# Nanobody mutations against a Streptomyces peptidase inhibitor

The target was a peptidase inhibitor from a Streptomyces species, possibly a single domain of that protein.

Target sequence: MTFAVGGVMTTGTAASASTAGQADHGCESGWVCIYQGWEEWAASTPEHKYYRYGTYKFYNEFDIHMAFNNQTGGAKAYLCRNSNGTNCDKLLVADGVYSVNLTPYNSIKLTP

Starting nanobody, numbered sequentially along the chain: EVQLVESGGGLVQAGGSLRLSCVASGITLDGNLVAWYRQPPGNERDWVATIYGGRPRYADSVKGRFTVSRDNAKNTLYLQMNSLEPEDTATYYCWDARYDIWGQGTLVTVSS

The predicted pose of the binder on its target:
Amino acid sequence: MTFAVGGVMTTGTAASASTAGQADHGCESGWVCIYQGWEEWAASTPEHKYYRYGTYKFYNEFDIHMAFNNQTGGAKAYLCRNSNGTNCDKLLVADGVYSVNLTPYNSIKLTP
Amino acid sequence: EVQLVESGGGLVQAGGSLRLSCVASGITLDGNLVAWYRQPPGNERDWVATIYGGRPRYADSVKGRFTVSRDNAKNTLYLQMNSLEPEDTATYYCWDARYDIWGQGTLVTVSS
């Protein structure tokens, strides 16, 4: 079976998701991850992974996704309606797993 | 056919306790990620607690006060809420991530 997530924005993935993946679902400590749905959550194959503080644009992200904020130290992740990380009205708090409709959102912003 | 039904909400004084239940029918909660959310009056639905694989996770605002658990024999998710504060006033919803379904909610009002 072809690895379906060739477009996954994986930066700095240090460990195989399969070795620690069931506990962190491919979203290691300190990361924020977006999954297409339950199958990707269960298989530890996030569509996107984010680590550094900053703004990351979404491209063609529509409908319900799962999001997991595995950040530490009180760090925050926001879904933002503008692609430049402004108009941010959905906070994804640390340890939270969310059902999110990404259609109105054009970026995700990670902050301390 | 498939539904989640919350119960156990009500009016309670600050410092008090409530136990919420979420009974599933048409699906089995065992093996799924299931969660509690809450929607304060005039606000968006916020994550409260998740349980998956027997591991609970909590929003910082409720850690130490709330306990999520699951009784697989009764196909029921619980939220034990202690040391309630007026800020805990909200409609509480349960969510099954695998099927992306929500209950109808149960209202908790905490008076000072």

Every structure and effect described here came from a computed prediction of the interface, and none was measured.

## Trial 1: R55->E

R55, in the binder's CDR2, only grazed target A23. Here R55->E raised predicted binding, and the variant became the parent sequence. The glutamate grazed A23 just as the arginine had, so the contacts did not explain the gain.

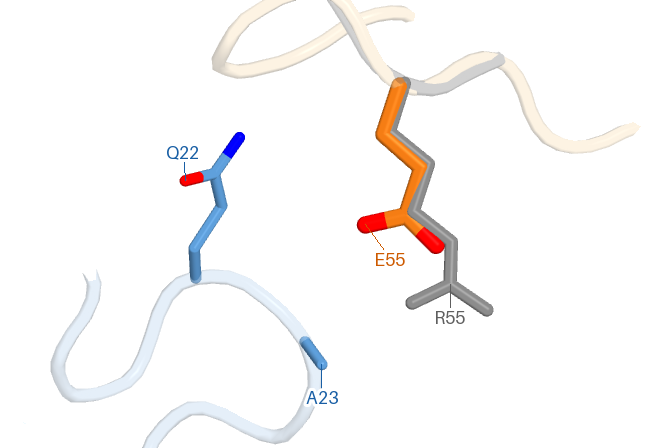
R55->E beside target Q22 and A23, with the old side chain in gray, the new one in orange and the target's residues in blue. The close-ups each come from a single predicted structure, whose polar contacts are dashed; the description keeps to bonds found in a majority of the models.

## Trial 2: R57->Y

R57, also in CDR2, rested against target F68 and formed a salt bridge with target D95. R57->Y greatly weakened the predicted interaction and was dropped. The variant could not be placed reliably on the target. Tyrosine could offer F68 a ring but has no positive charge for D95, so the missing salt bridge was the likely cause.

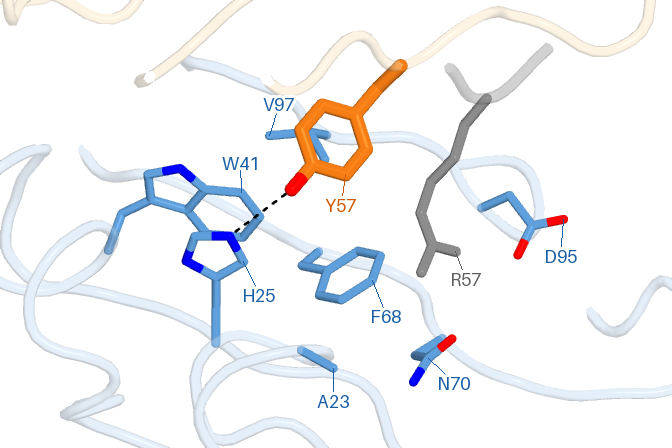
R57->Y among target residues including F68, N70 and D95.

## Trial 3: N32->Y and E55->R

The binder's N32, in CDR1, brushed target W38, while E55 made marginal contact with target A23. Under this pair of mutations, interaction with the target was predicted to be strongly disfavoured, and the parent sequence stood. No dependable complex emerged. E55->R undid the first trial's gain, but the starting design had docked in the model with that arginine, so the bulky tyrosine probably added to the loss.

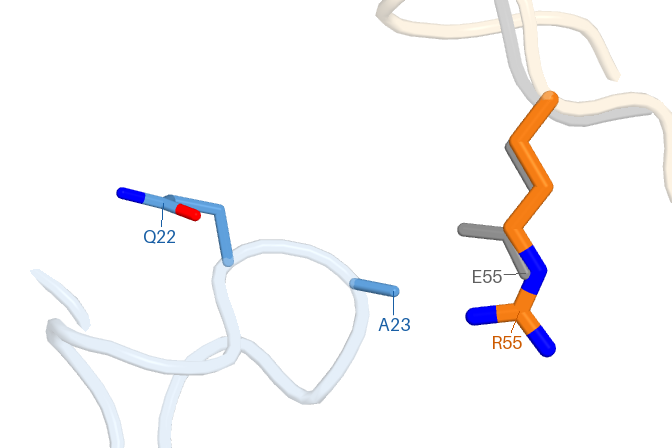
E55->R near target Q22 and A23.

## Trial 4: Y52->N

Y52, in CDR2, lay against target H25, W38 and W41. Following Y52->N, the complex showed severely impaired predicted binding, and the mutation was discarded. The binder's position became uncertain. A short, polar asparagine probably could not cover the target's rings as tyrosine had.

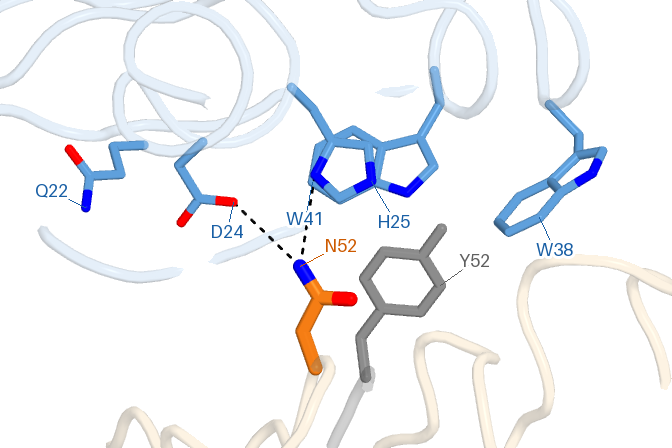
Y52->N with nearby target residues including H25, W38 and W41.

## Trial 5: R98->E

R98, in the binder's CDR3, leaned on target W38. Predicted binding with R98->E worsened, so arginine stayed. The glutamate still lay against W38, which suggested that the kind of contact mattered: an electron-rich tryptophan ring generally suits a positive side chain better than a negative one.

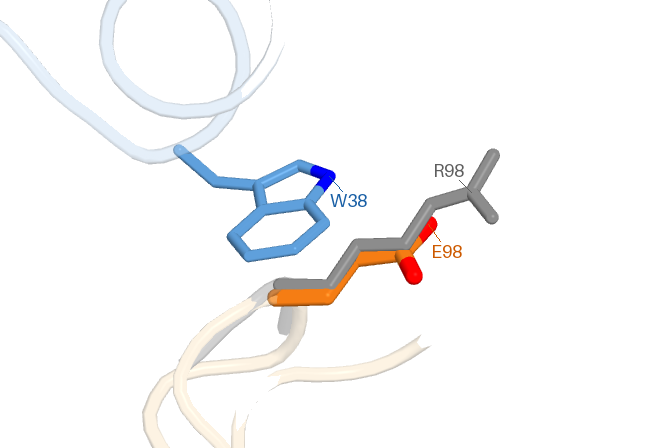
R98->E next to target W38.

## Trial 6: T50->D

T50, in CDR2, made only light contact with target V97. Here T50->D lowered predicted binding sharply and was not kept. The aspartate also just reached V97, but contacts shifted elsewhere. Binder R57 traded its salt bridge with target D95 for a hydrogen bond to that residue's backbone, binder D60 came close to the like-charged D95, and binder A97 lost target M66. An acid beside the nonpolar V97 may have unsettled the surrounding interface.

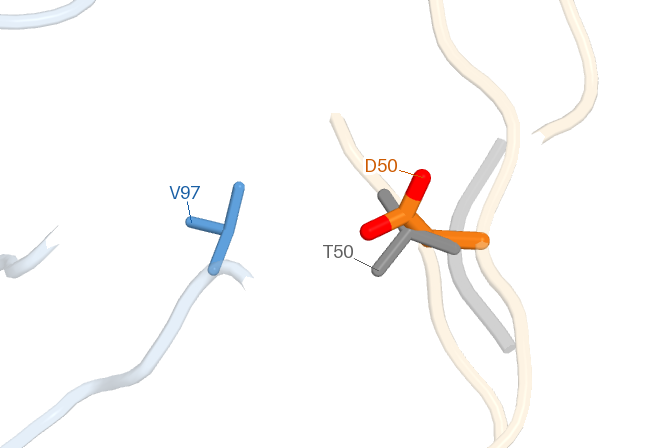
T50->D beside target V97.

## Trial 7: G53->Q and R57->Q

In CDR2, G53 had no consistent target contact, whereas R57 met target F68 and paired with target D95. These mutations greatly weakened the predicted interaction, and neither was carried forward. The model found no convincing arrangement of the two proteins. The result of removing the charge at 57 again fitted a need for the salt bridge, although replacing the flexible glycine could also have strained the loop.

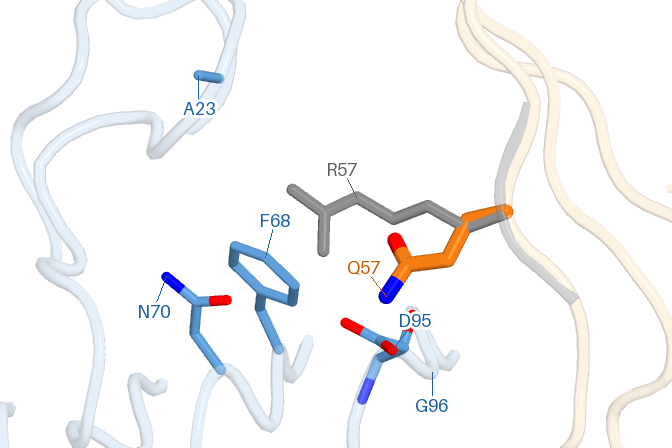
R57->Q laid onto the parent's pose, near target residues including F68, N70 and D95.

## Trial 8: G53->D and A97->E

Binder G53 made no lasting contact, and binder A97, in CDR3, nestled against target W38 and M66. Under this variant, interaction was predicted to be heavily disfavoured, leaving the parent sequence unchanged. The variant's placement on the target was unreliable. A larger, charged side chain plausibly suited the nonpolar site around A97 poorly, but its effect could not be separated from that of G53->D.

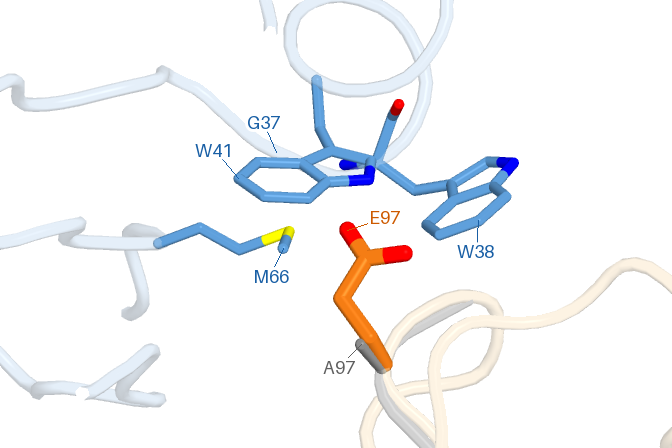
A97->E laid onto the parent's pose, with target G37, W38, W41 and M66.

## Trial 9: L33->R and Y52->H

L33, in CDR1, sat against target W38, W41 and V97, and binder Y52 shared both tryptophans while also touching target H25. Following L33->R and Y52->H, the complex showed badly impaired predicted binding, and both were set aside. No trustworthy binding mode was found. Either a charge in this hydrophobic patch or a smaller, more polar ring at 52 could have been responsible.

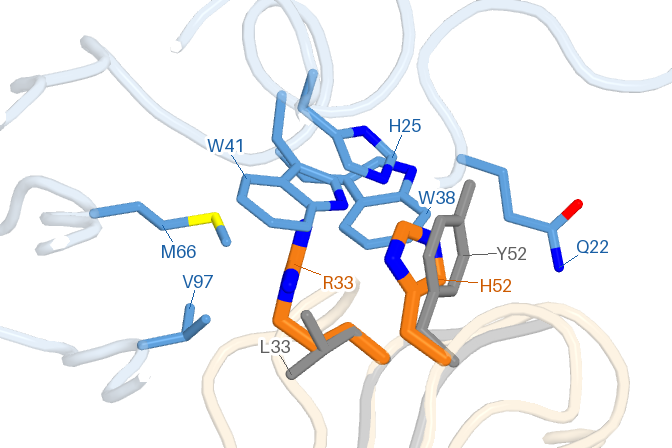
L33->R and Y52->H laid onto the parent's pose, among target residues including H25, W38, W41 and V97.

## Trial 10: V34->L and Y52->W

V34, in CDR1, had no regular contact with the target, while binder Y52 lay against target H25, W38 and W41. Predicted binding with V34->L and Y52->W improved, and both entered the parent sequence.

L34 likewise stayed off the target. W52 kept H25 and W41, gave up W38, reached target F68 and V97, and hydrogen-bonded to H25 and the backbone of target A23. Elsewhere, binder T50 settled against target V97, and binder R45 lost a backbone hydrogen bond to target K90. The broader ring offered a plausible explanation, consistent with the losses when smaller residues occupied 52, but neither mutation was tested alone.

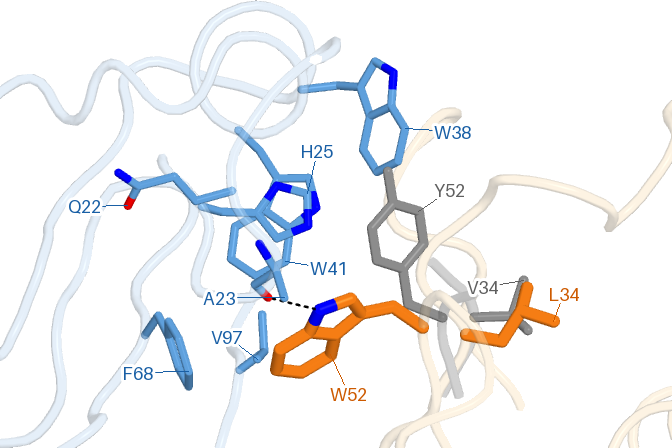
Y52->W and V34->L, with target residues including A23, H25, W41, F68 and V97.

## Trial 11: D100->V

D100, in CDR3, formed a hydrogen bond with target S99. Here D100->V lowered predicted binding steeply, so aspartate was retained. The modelled complex was too uncertain to read contacts from. Valine's side chain cannot form hydrogen bonds, so the link to S99 was probably important.

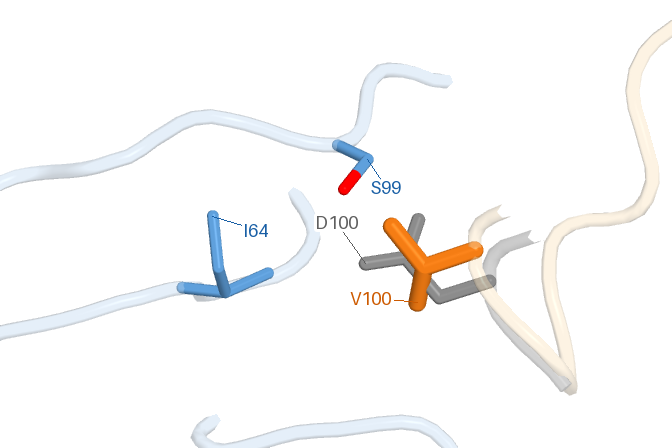
D100->V near target I64 and S99.

## Trial 12: A97->F

Binder A97 fitted against target W38 and M66. A97->F weakened the predicted interaction by a wide margin and was not adopted. The binder had no well-defined position on the target. Phenylalanine is nonpolar like the site, so size was the likely problem, as it may also have been for glutamate.

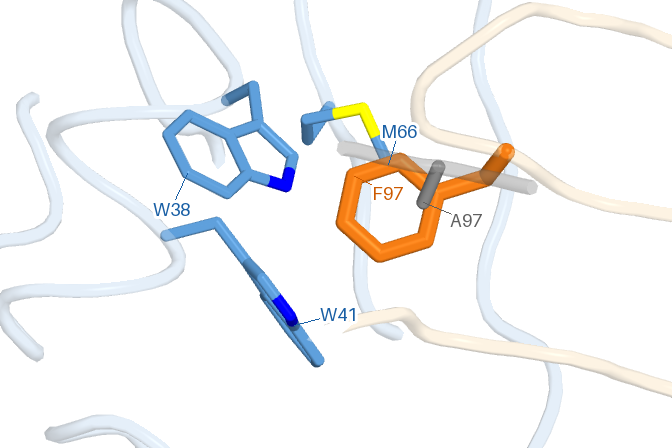
A97->F beside target W38, W41 and M66.

## Trial 13: L29->I

L29, in CDR1, made no persistent contact with the target. Under the L29->I variant, interaction was predicted to be favoured, and it became the parent sequence. Isoleucine made no such contact either, leaving the gain unexplained, though a change in the loop's internal packing was possible.

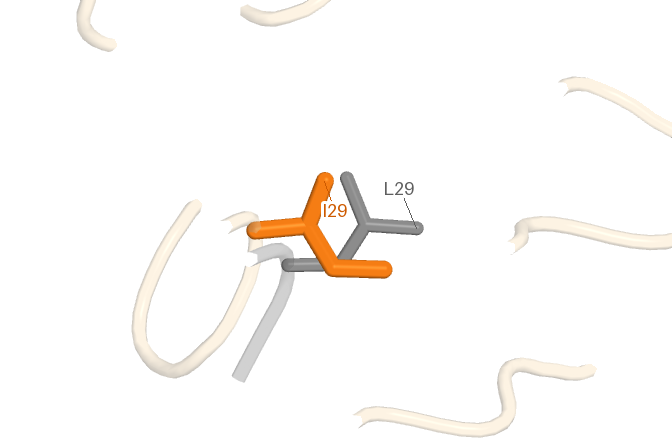
L29->I, with no target residue close enough to be drawn.

## Trial 14: Y58->N

Y58, in CDR2, only skimmed target D95. Following Y58->N, the complex showed impaired predicted binding, and tyrosine was kept. Asparagine lost that light contact, while the come-and-go hydrogen bond between binder W52 and target H25 appeared again. These small shifts did not clearly account for the loss; the tyrosine may have helped support neighbouring R57.

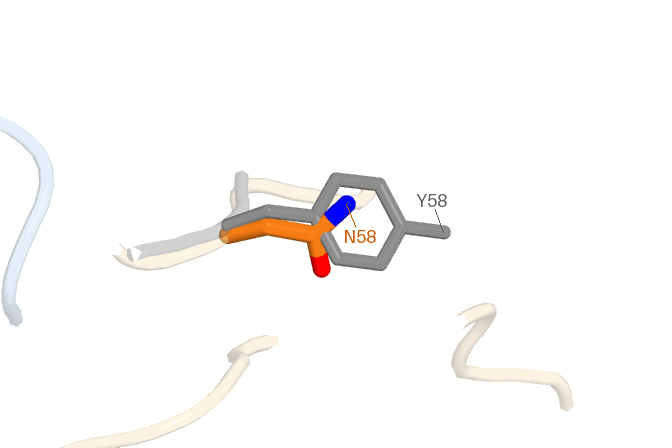
Y58->N, with no target residue near enough to be shown.

## Trial 15: D100->I

Binder D100 was hydrogen-bonded to target S99. Predicted binding with D100->I worsened greatly, and the parent sequence stood. Isoleucine only brushed target I64 and S99, and binder W95 lost its contacts with target V97 and Y98. Together with the valine result, this suggested that nonpolar contact could not replace the hydrogen bond, which may have helped hold CDR3 against the target's strand.

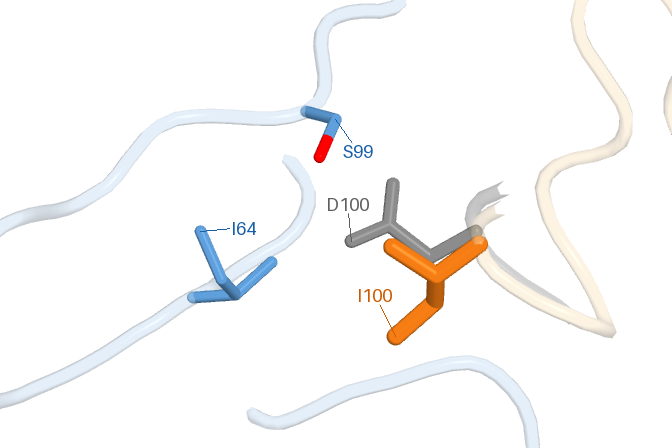
D100->I beside target I64 and S99.

## Trial 16: L33->P and R98->P

Binder L33 lay against target W38, W41 and V97, and binder R98 rested on the same W38. Here L33->P and R98->P lowered predicted binding drastically, and neither was kept. No credible complex was obtained. Proline shortens the side chain's reach and constrains the backbone, so either mutation could have disrupted the contacts around W38.

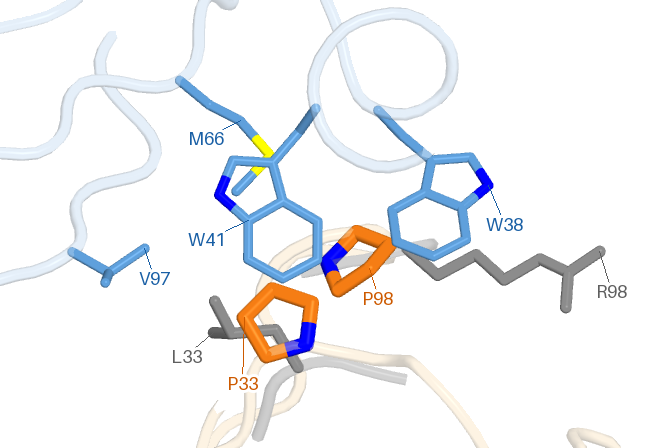
L33->P and R98->P with target W38, W41, M66 and V97.

## The final design

The best design was the variant from trial 13, carrying L29->I, V34->L, Y52->W and R55->E. Its predicted binding was far better than that of the starting nanobody, and its interface was modelled with confidence.

Final sequence: EVQLVESGGGLVQAGGSLRLSCVASGITIDGNLLAWYRQPPGNERDWVATIWGGEPRYADSVKGRFTVSRDNAKNTLYLQMNSLEPEDTATYYCWDARYDIWGQGTLVTVSS

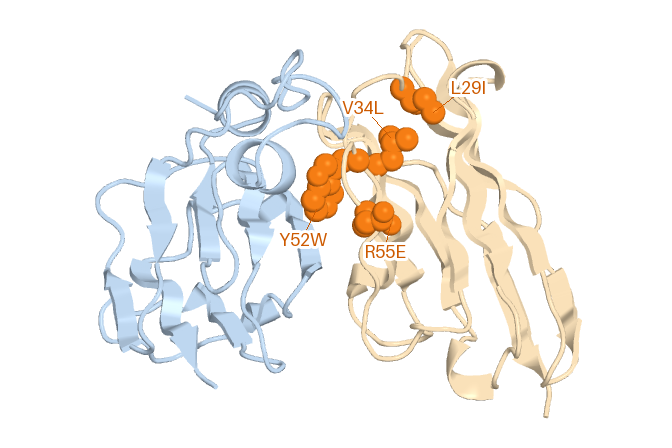
The whole final complex, with the target in pale blue, the binder in pale orange and the side chains that differ from the start as orange spheres.

## What this target wants from a binder

The predictions favoured close, nonpolar coverage of target W38, W41, M66, F68 and V97. On the binder, that meant leucine at 33, a large aromatic at 52 (tryptophan in the best design) and a small alanine at 97. Arginine suited 98 better than glutamate, and threonine suited 50 far better than aspartate.

They also favoured specific polar partners: binder R57 for target D95, and binder D100 for target S99. In the final model, R57 additionally hydrogen-bonded to target N70, and binder K63 formed another salt bridge with D95. Binder Y37, W47 and W95 lined the target's stretch from V93 to S99, but none of these, nor K63, was mutated. At the margins, the predictions preferred binder I29, E55 and Y58, for reasons the contacts left unclear.

The changes to avoid, on these predictions, were removing the positive charge at binder position 57, shrinking 52, enlarging 97, placing an acid at 50 or 98, and exchanging D100 for a hydrophobic residue. Replacements of binder N32, L33 and G53 fared poorly too, but were tried only in pairs, so their individual effects remained uncertain.